# Side-chain swaps in a minibinder against an Erysipelothrix monooxygenase

A tyrosine on a β-strand marked the binding site, offering a partner both its ring and its backbone. It belonged to the target, an antibiotic biosynthesis monooxygenase from Erysipelothrix, possibly represented here by a single domain. All structures and binding changes came from computational assessment of predicted interfaces, and none was measured.

Target sequence: MLHKYKEIKRFEVTKDYSQIHMTNFMENSIVKGLPGFESIEMGLNSSNPDYDLVVISFTWESKEAFMNFKKSDAHLQSHKKRTPNPKILKYSATHFEVTDEWSQ

Starting 92-residue minibinder: GRVIKKLTREQLQVVKFLADYLEGYSEDGEGEIVIDWATGTVEMDEKALESIIEKHKDEMSESTVKMANVLLALLKDDENADPEDLVKLYNQ

Folding the sequences together gives this model.
């Protein structure tokens, strides 16, 4: 059985930028409709007084689908159009295989 | 993880691009990257990067392999490594 694969991206952004970041990220994302892409969701934590935390979660049908996207020419070319943004303060990313889940 | 310090914002953006691409070759639990634009720092796993280069360089373009090797040299604190070479290779 194939396990789903997830990537979590975390952005710390200046207090005036979180809604813009989330909107721009969703509009510029190329994952919609790609083979094996399942979903993207976004969350916001504004509790820190110095920045907002934007968390973006991707779910893929398999690790292979995730890795194929990351290696793709479309992904490569999308990055080459990006410019430095002073409103983004910190970034981290992690990815993992989903080995268990429960829901109602 | 290993840390590179005092990178410019442009250099950090190139590192993020390269790291995002190389995640397509990483093993589970490898390749976490942390970028702090305020301090100009990058944290990532030197041994994971070295392994990706050794195992997968024949699947990558020449310029990407050169960029990955510059990044690895920076993580190893090689005094001859110049982070501006990342920007030059990226813009070729």
């Amino acid at each position: 059985m194939l396990h789903k694969y997830k990537e979590i991206k975390r952005f710390e952004v200046t207090k005036d930028y979180s809604q813009i970041h989330m909107t721009n990220f969703m509009e510029n994302s190329i994952v919609k409709g790609l083979p094996g892409f399942e979903s993207i969701e976004m969350g916001l934590n504004s509790s820190n007084p110095d920045y907002d935390l934007v968390v973006i979660s991707f779910t893929w049908e398999s690790k292979e689908a995730f890795m194929n996207f990351k290696k793709s020419d479309a992904h490569l070319q999308s990055h080459k159009k990006r410019t430095p943004n002073p409103k983004i303060l910190k970034y981290s990313a992690t990815h993992f295989e989903v080995t268990d889940e429960w829901s109602q | 993880g290993r840390v590179i310090k005092k990178l410019t914002r442009e250099q950090l953006q190139v590192v993020k691009f390269l790291a995002d691409y190389l995640e397509g070759y990483s093993e589970d639990g490898e390749g976490e990257i942390v970028i702090d634009w305020a301090t100009g720092t990058v944290e990532m796993d030197e041994k994971a990067l070295e392994s990706i280069i050794e195992k997968h360089k024949d699947e990558m373009s020449e310029s990407t392999v050169k960029m990955a090797n510059v990044l690895l040299a920076l993580l190893k604190d090689d005094e001859n490594a110049d982070p501006e070479d990342l920007v030059k290779l990226y813009n070729q």

The binder's first helix lay against target Lys70, Lys71, His79 and Tyr91, while its second strand paired with the strand carrying that tyrosine. Each trial swapped binder residues in the template, meaning the best design so far.

## Trial 1: Q13L+G29N+E32D

Binder Gln13, Gly29 and Glu32 only grazed target Arg82, His95 and Ala93, respectively. Carrying these swaps, the binder was about unchanged in predicted binding, and the template stayed. Leu13 rested on target residues 82–84 and Asp32 hydrogen-bonded to target Thr94, gains perhaps offset by hydrogen bonds lost elsewhere.

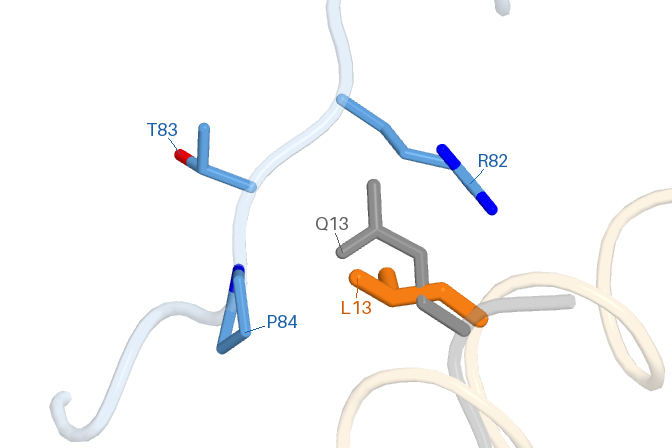
Q13L is shown with the old side chain gray, the new one orange, and target Arg82, Thr83 and Pro84 blue. Dashes in these pictures mark polar contacts in a single prediction; the text goes by what most predictions agree on, which may be fewer bonds.

## Trial 2: Q13H+K16M+D78E

In the binder's first helix, Gln13 brushed target Arg82, and Lys16 lay on target Tyr91 near Lys9 and Arg82. Binder loop residue Asp78 had no stable contact. The swaps improved predicted affinity and entered the template.

His13 met target Arg82 and Pro84, Met16 kept the tyrosine contact, and binder Asp20 gained salt bridges to target Lys9 and Lys70. Removing a positive charge from positive surroundings probably helped, although no swap was isolated.

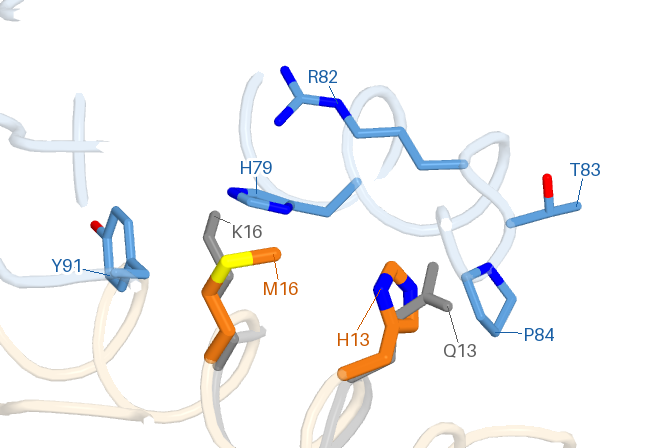
K16M and Q13H are shown with target His79, Arg82, Pro84 and Tyr91.

## Trial 3: M16I+Y25E+V34Y

Binder helix residues Met16 and Tyr25 touched target Tyr91 and Lys71, and strand residue Val34 touched target Ser92. With these swaps in place, the binder was expected to bind far worse. It could not be placed reliably on the target, so no contacts explained the loss.

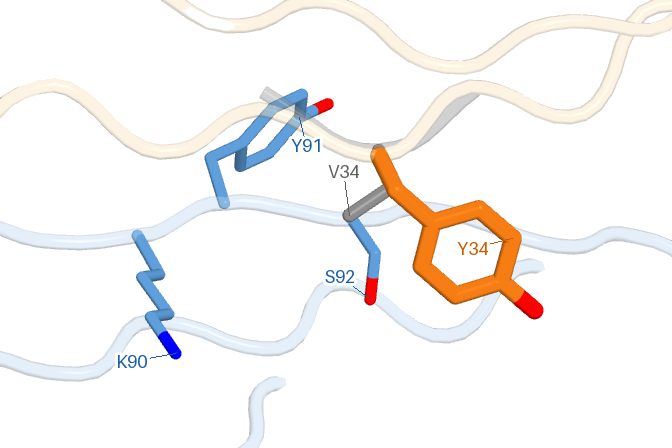
V34Y is shown with target Lys90, Tyr91 and Ser92.

## Trial 4: F17Y+D28P

Binder Phe17 lay against target Leu76 and His79, while loop residue Asp28 formed a salt bridge with target Lys63 near Glu97. The prediction was enhanced binding, and this variant became the template.

Tyr17 retained the histidine contact. Pro28 made only glancing contacts, and binder Glu27 took over the salt bridge. Proline may have stiffened the loop or relieved repulsion from target Glu97, but the two swaps' contributions could not be separated.

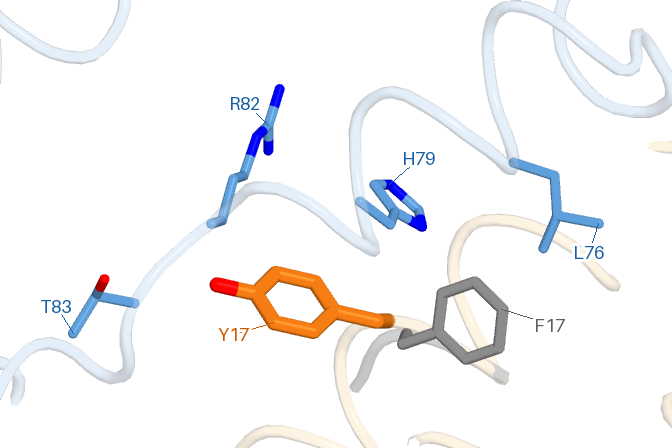
F17Y is shown with target Leu76, His79, Arg82 and Thr83.

## Trial 5: M16R+V34I

Binder Met16 rested on target Tyr91, and Val34 now only skimmed the target strand. The variant behaved in the model as a compromised binder and was dropped. Ile34 remained peripheral, while Arg16 reached target Phe11 but returned positive charge to the vicinity of target Lys9 and Arg82. Repulsion was the likely cost, as with the original lysine.

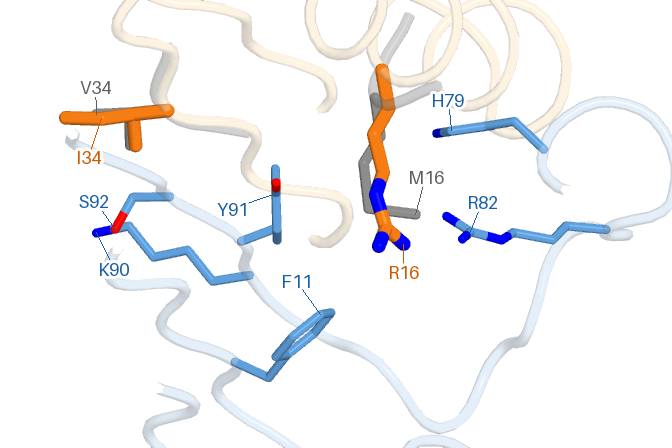
M16R and V34I are shown with target Phe11, Arg82, Tyr91 and Ser92.

## Trial 6: R9F+Y25E+E27Q

Binder Arg9 hydrogen-bonded to the target backbone at Asn85 and Ile88, Tyr25 lay on target Lys71, and Glu27 paired with target Lys63. Computed binding was greatly weakened relative to the template, which was kept.

The binder shifted. Phe9 met target Pro84 and Pro86 without the hydrogen bonds, and neither Glu25 nor Gln27 held a contact. Loosening both ends of the helix together may have been responsible.

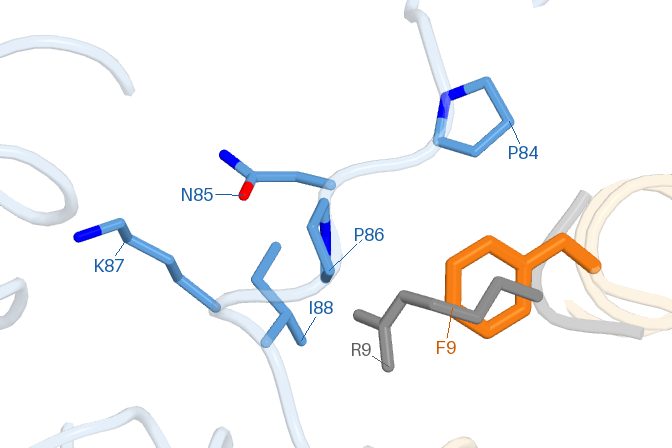
R9F is shown with the target loop from Pro84 to Ile88.

## Trial 7: E23R+G24A

Binder Glu23 bridged to target Lys70 near Glu7, and neighbouring Gly24 lightly touched the target helix. Carrying these swaps, the binder was impaired in predicted binding and was set aside.

Arg23 paired with target Glu7 but now faced the like charge of Lys70, while Ala24 contacted target Met67, Lys70 and Lys71. The charge reversal may have been a poor exchange, and binder Ser26 also lost its hydrogen bond to target His95.

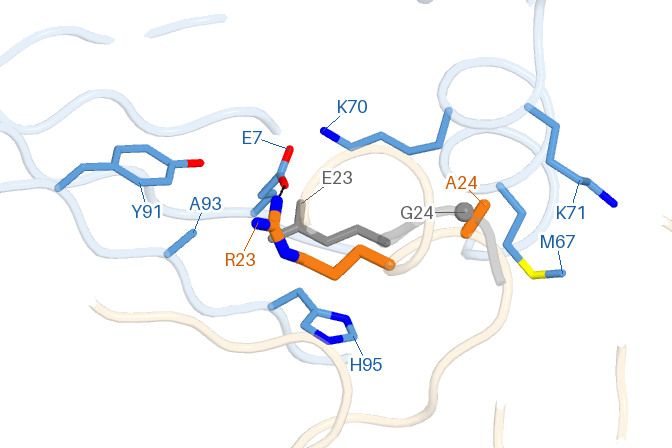
E23R and G24A are shown with target Glu7, Met67, Lys70, Lys71 and His95.

## Trial 8: D20R+Y21Q

Binder Asp20 bridged target Lys9 and Lys70 and hydrogen-bonded to His75 and His79. Binder Tyr21 engaged target Lys71 and Leu76. The swaps weakened modelled affinity and were not kept. Arg20 lay on target His79, close to positive Lys9, and Gln21 retained only the leucine contact. Loss of the aspartate's polar network was a plausible cause.

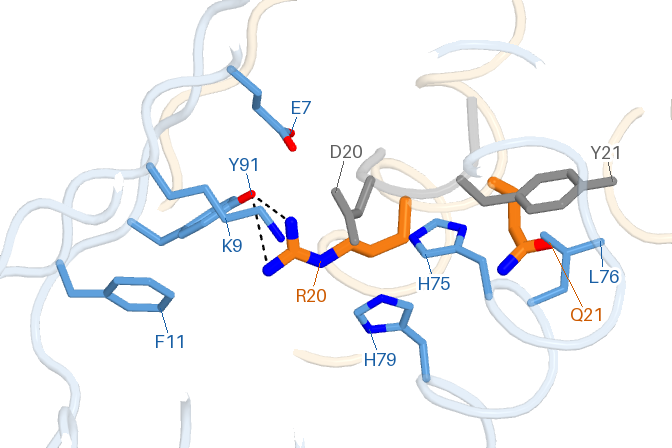
D20R and Y21Q are shown with target Lys9, His75, Leu76 and His79.

## Trial 9: G24V+P28T+W37L

Binder Gly24 and Pro28 made slight contacts, whereas loop residue Trp37 covered target Ile88 through Tyr91. With these swaps in place, the binder was expected to bind much worse, and the template stood.

Leu37 kept the backbone hydrogen bond to target Leu89 but no longer reached Tyr91. Val24 pressed against target Phe66, Met67 and Lys70, and Thr28 had no lasting contact. Reduced coverage of the strand or added bulk between the helices could have contributed.

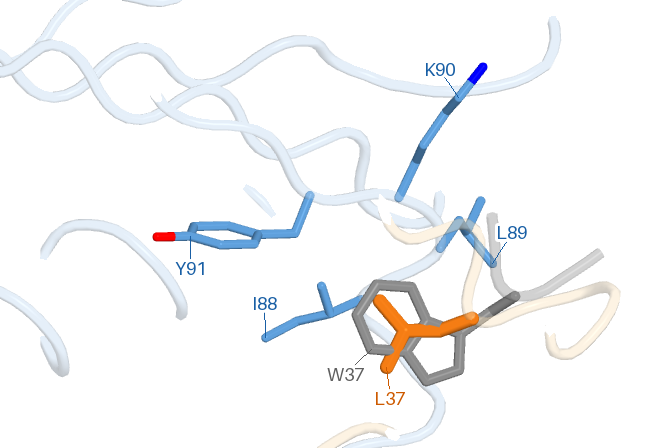
W37L is shown with target Ile88, Leu89, Lys90 and Tyr91.

## Trial 10: D20Y+I35Y

Binder Asp20 held the target's lysine and histidine cluster, and Ile35 met target Tyr91 through both side chain and backbone. The prediction was sharply reduced binding, so neither swap was retained. Both new tyrosines touched target Tyr91, but the binder moved, and the salt bridges at position 20 and strand pairing at 35 disappeared. The rings were probably too bulky for the original arrangement.

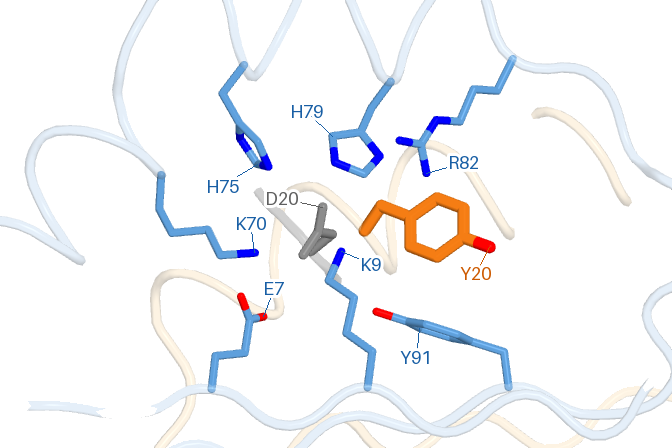
D20Y is shown with target Lys9, Lys70, His75, His79 and Tyr91.

## Trial 11: R9K+G24A+Y25F

Binder Arg9 bonded to the target loop backbone, Gly24 grazed the target helix, and Tyr25 leaned on target Lys71. The variant behaved as a weaker binder in the model and was discarded. Ala24 added packing and Phe25 preserved the lysine contact, but Lys9 scarcely reached the loop. Losing those hydrogen bonds without replacement packing there may have mattered, as may the missing hydroxyl at 25.

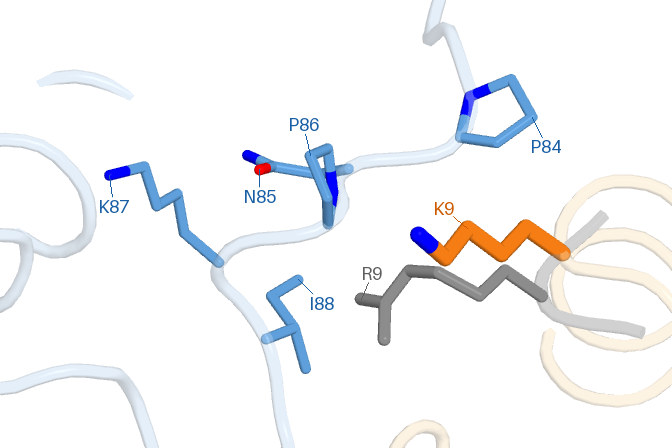
R9K is shown with target Pro84, Asn85, Pro86 and Ile88.

## Trial 12: R9L+G24A+W37F

Binder Arg9 held the target backbone at Asn85 and Ile88, Gly24 skimmed the target helix, and Trp37 spanned target Ile88 to Tyr91. Computed binding was essentially unchanged relative to the template, which remained in use.

Leu9 settled against target Pro84, Asn85 and Pro86, Ala24 met target Lys70 and Lys71, and Phe37 reproduced the tryptophan's contacts. Packing apparently compensated for the lost hydrogen bonds, and alanine at 24 seemed tolerable.

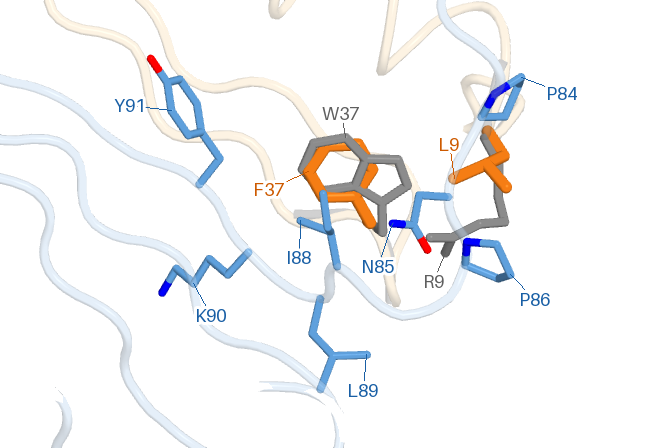
W37F and R9L are shown with target Pro84, Pro86, Ile88 and Tyr91.

## Trial 13: S26L+I35Q

Binder loop residue Ser26 hydrogen-bonded to target His95, and Ile35 paired with target Tyr91. Carrying these swaps, the binder was severely impaired in predicted binding and was not adopted. Gln35 kept both kinds of tyrosine contact, but Leu26 lost the hydrogen bond, and binder Asp20 and Glu23 lost polar contacts with the target helix. A polar amide may also have suited the tyrosine ring less well than isoleucine.

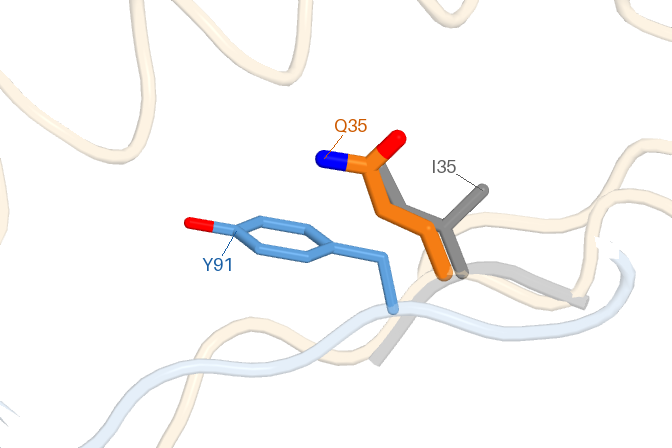
I35Q is shown with target Tyr91.

## Trial 14: S26Q+W37Y+A38L

Binder Ser26 bonded to target His95, Trp37 covered target residues 88–91, and Ala38 brushed target Leu89. The swaps lowered predicted affinity, leaving the template in place. Leu38 gained packing against target Leu89, but Tyr37 no longer covered target Lys90 or Tyr91, and Gln26 lacked the histidine bond. These losses presumably outweighed the gain.

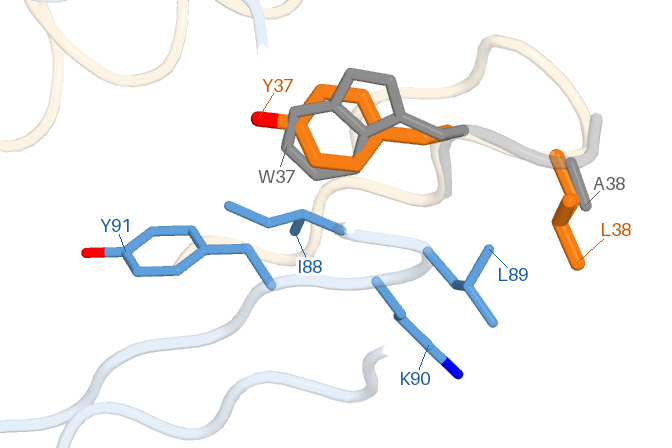
W37Y and A38L are shown with target Ile88, Leu89, Lys90 and Tyr91.

## Trial 15: Y17M+Y25R

Binder Tyr17 and Tyr25 rested on target His79 and Lys71, respectively. With these swaps in place, the binder was expected to bind far worse and was dropped. Both replacements kept those partners, although binder Tyr21, Glu23 and Tyr90 lost packing. The contacts did not fully explain so large a decline, but the rings may have helped seat the helix.

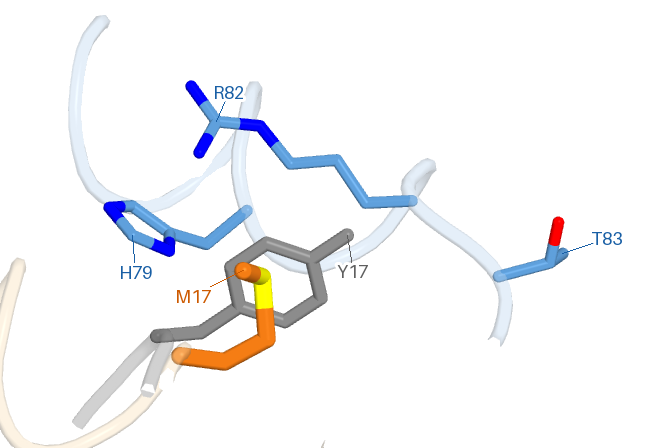
Y17M is shown with target His79, Arg82 and Thr83.

## Trial 16: S26K+E30L

In the binder loop, Ser26 hydrogen-bonded to target His95, which Glu30 only grazed. The prediction was reduced binding, and the template was retained. Lys26 lay against target Met67, Leu30 found no stable partner, and binder Glu23 lost its bridge to target Lys70. The result again suggested that a small hydrogen-bonding residue suited position 26.

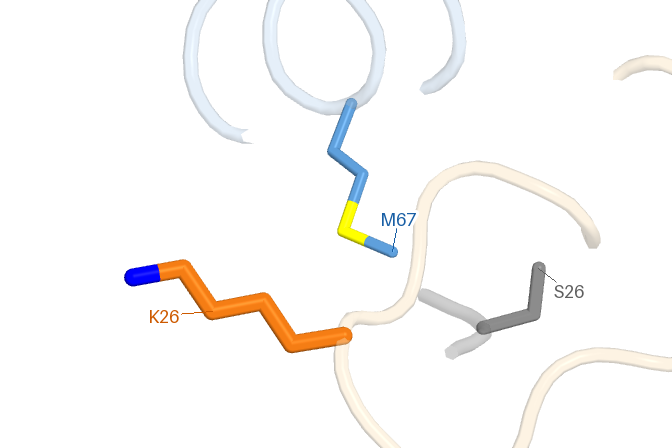
S26K is shown with target Met67, with the old binder laid onto the new pose.

## The resulting design

The best design carried Q13H+K16M+F17Y+D28P+D78E, from trials 2 and 4. It was predicted to bind better than the starting design, with a confidently modelled interface.

Final sequence: GRVIKKLTREQLHVVMYLADYLEGYSEPGEGEIVIDWATGTVEMDEKALESIIEKHKDEMSESTVKMANVLLALLKDEENADPEDLVKLYNQ

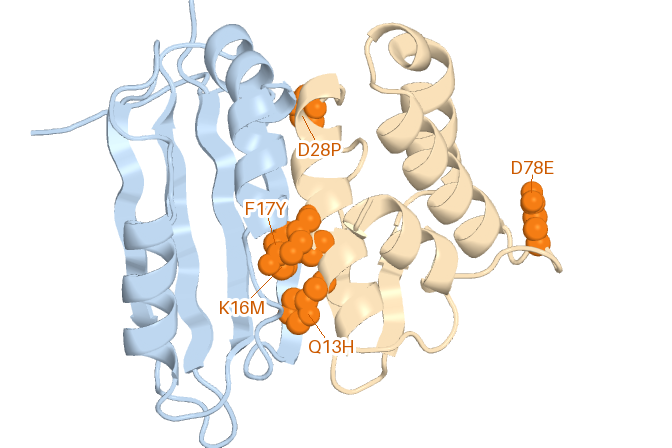
The final complex is shown with the target pale blue, the binder pale orange and side chains that differ from the start as orange spheres.

## What the predictions favored

Because swaps came in groups, preferences at single positions remained inferences. Around target Tyr91, the predictions favored nonpolar packing from binder Met16 and Ile35, intact strand pairing, and tryptophan or phenylalanine at 37. Facing target Lys9, Lys70 and Lys63, they favored acidic binder residues at 20, 23 and 27. Binder tyrosines at 17, 21 and 25 suited the target helix, and Ser26 suited target His95. The target's proline-containing loop accommodated binder His13 and, at position 9, either hydrogen bonding by arginine or packing by leucine.

The predictions disfavored designs with positive charge at binder positions 16, 20 or 23, either charge at 25, or larger side chains at 26. They also argued against exceeding alanine's size at 24, placing tyrosine at 20 or 35, or making position 35 polar.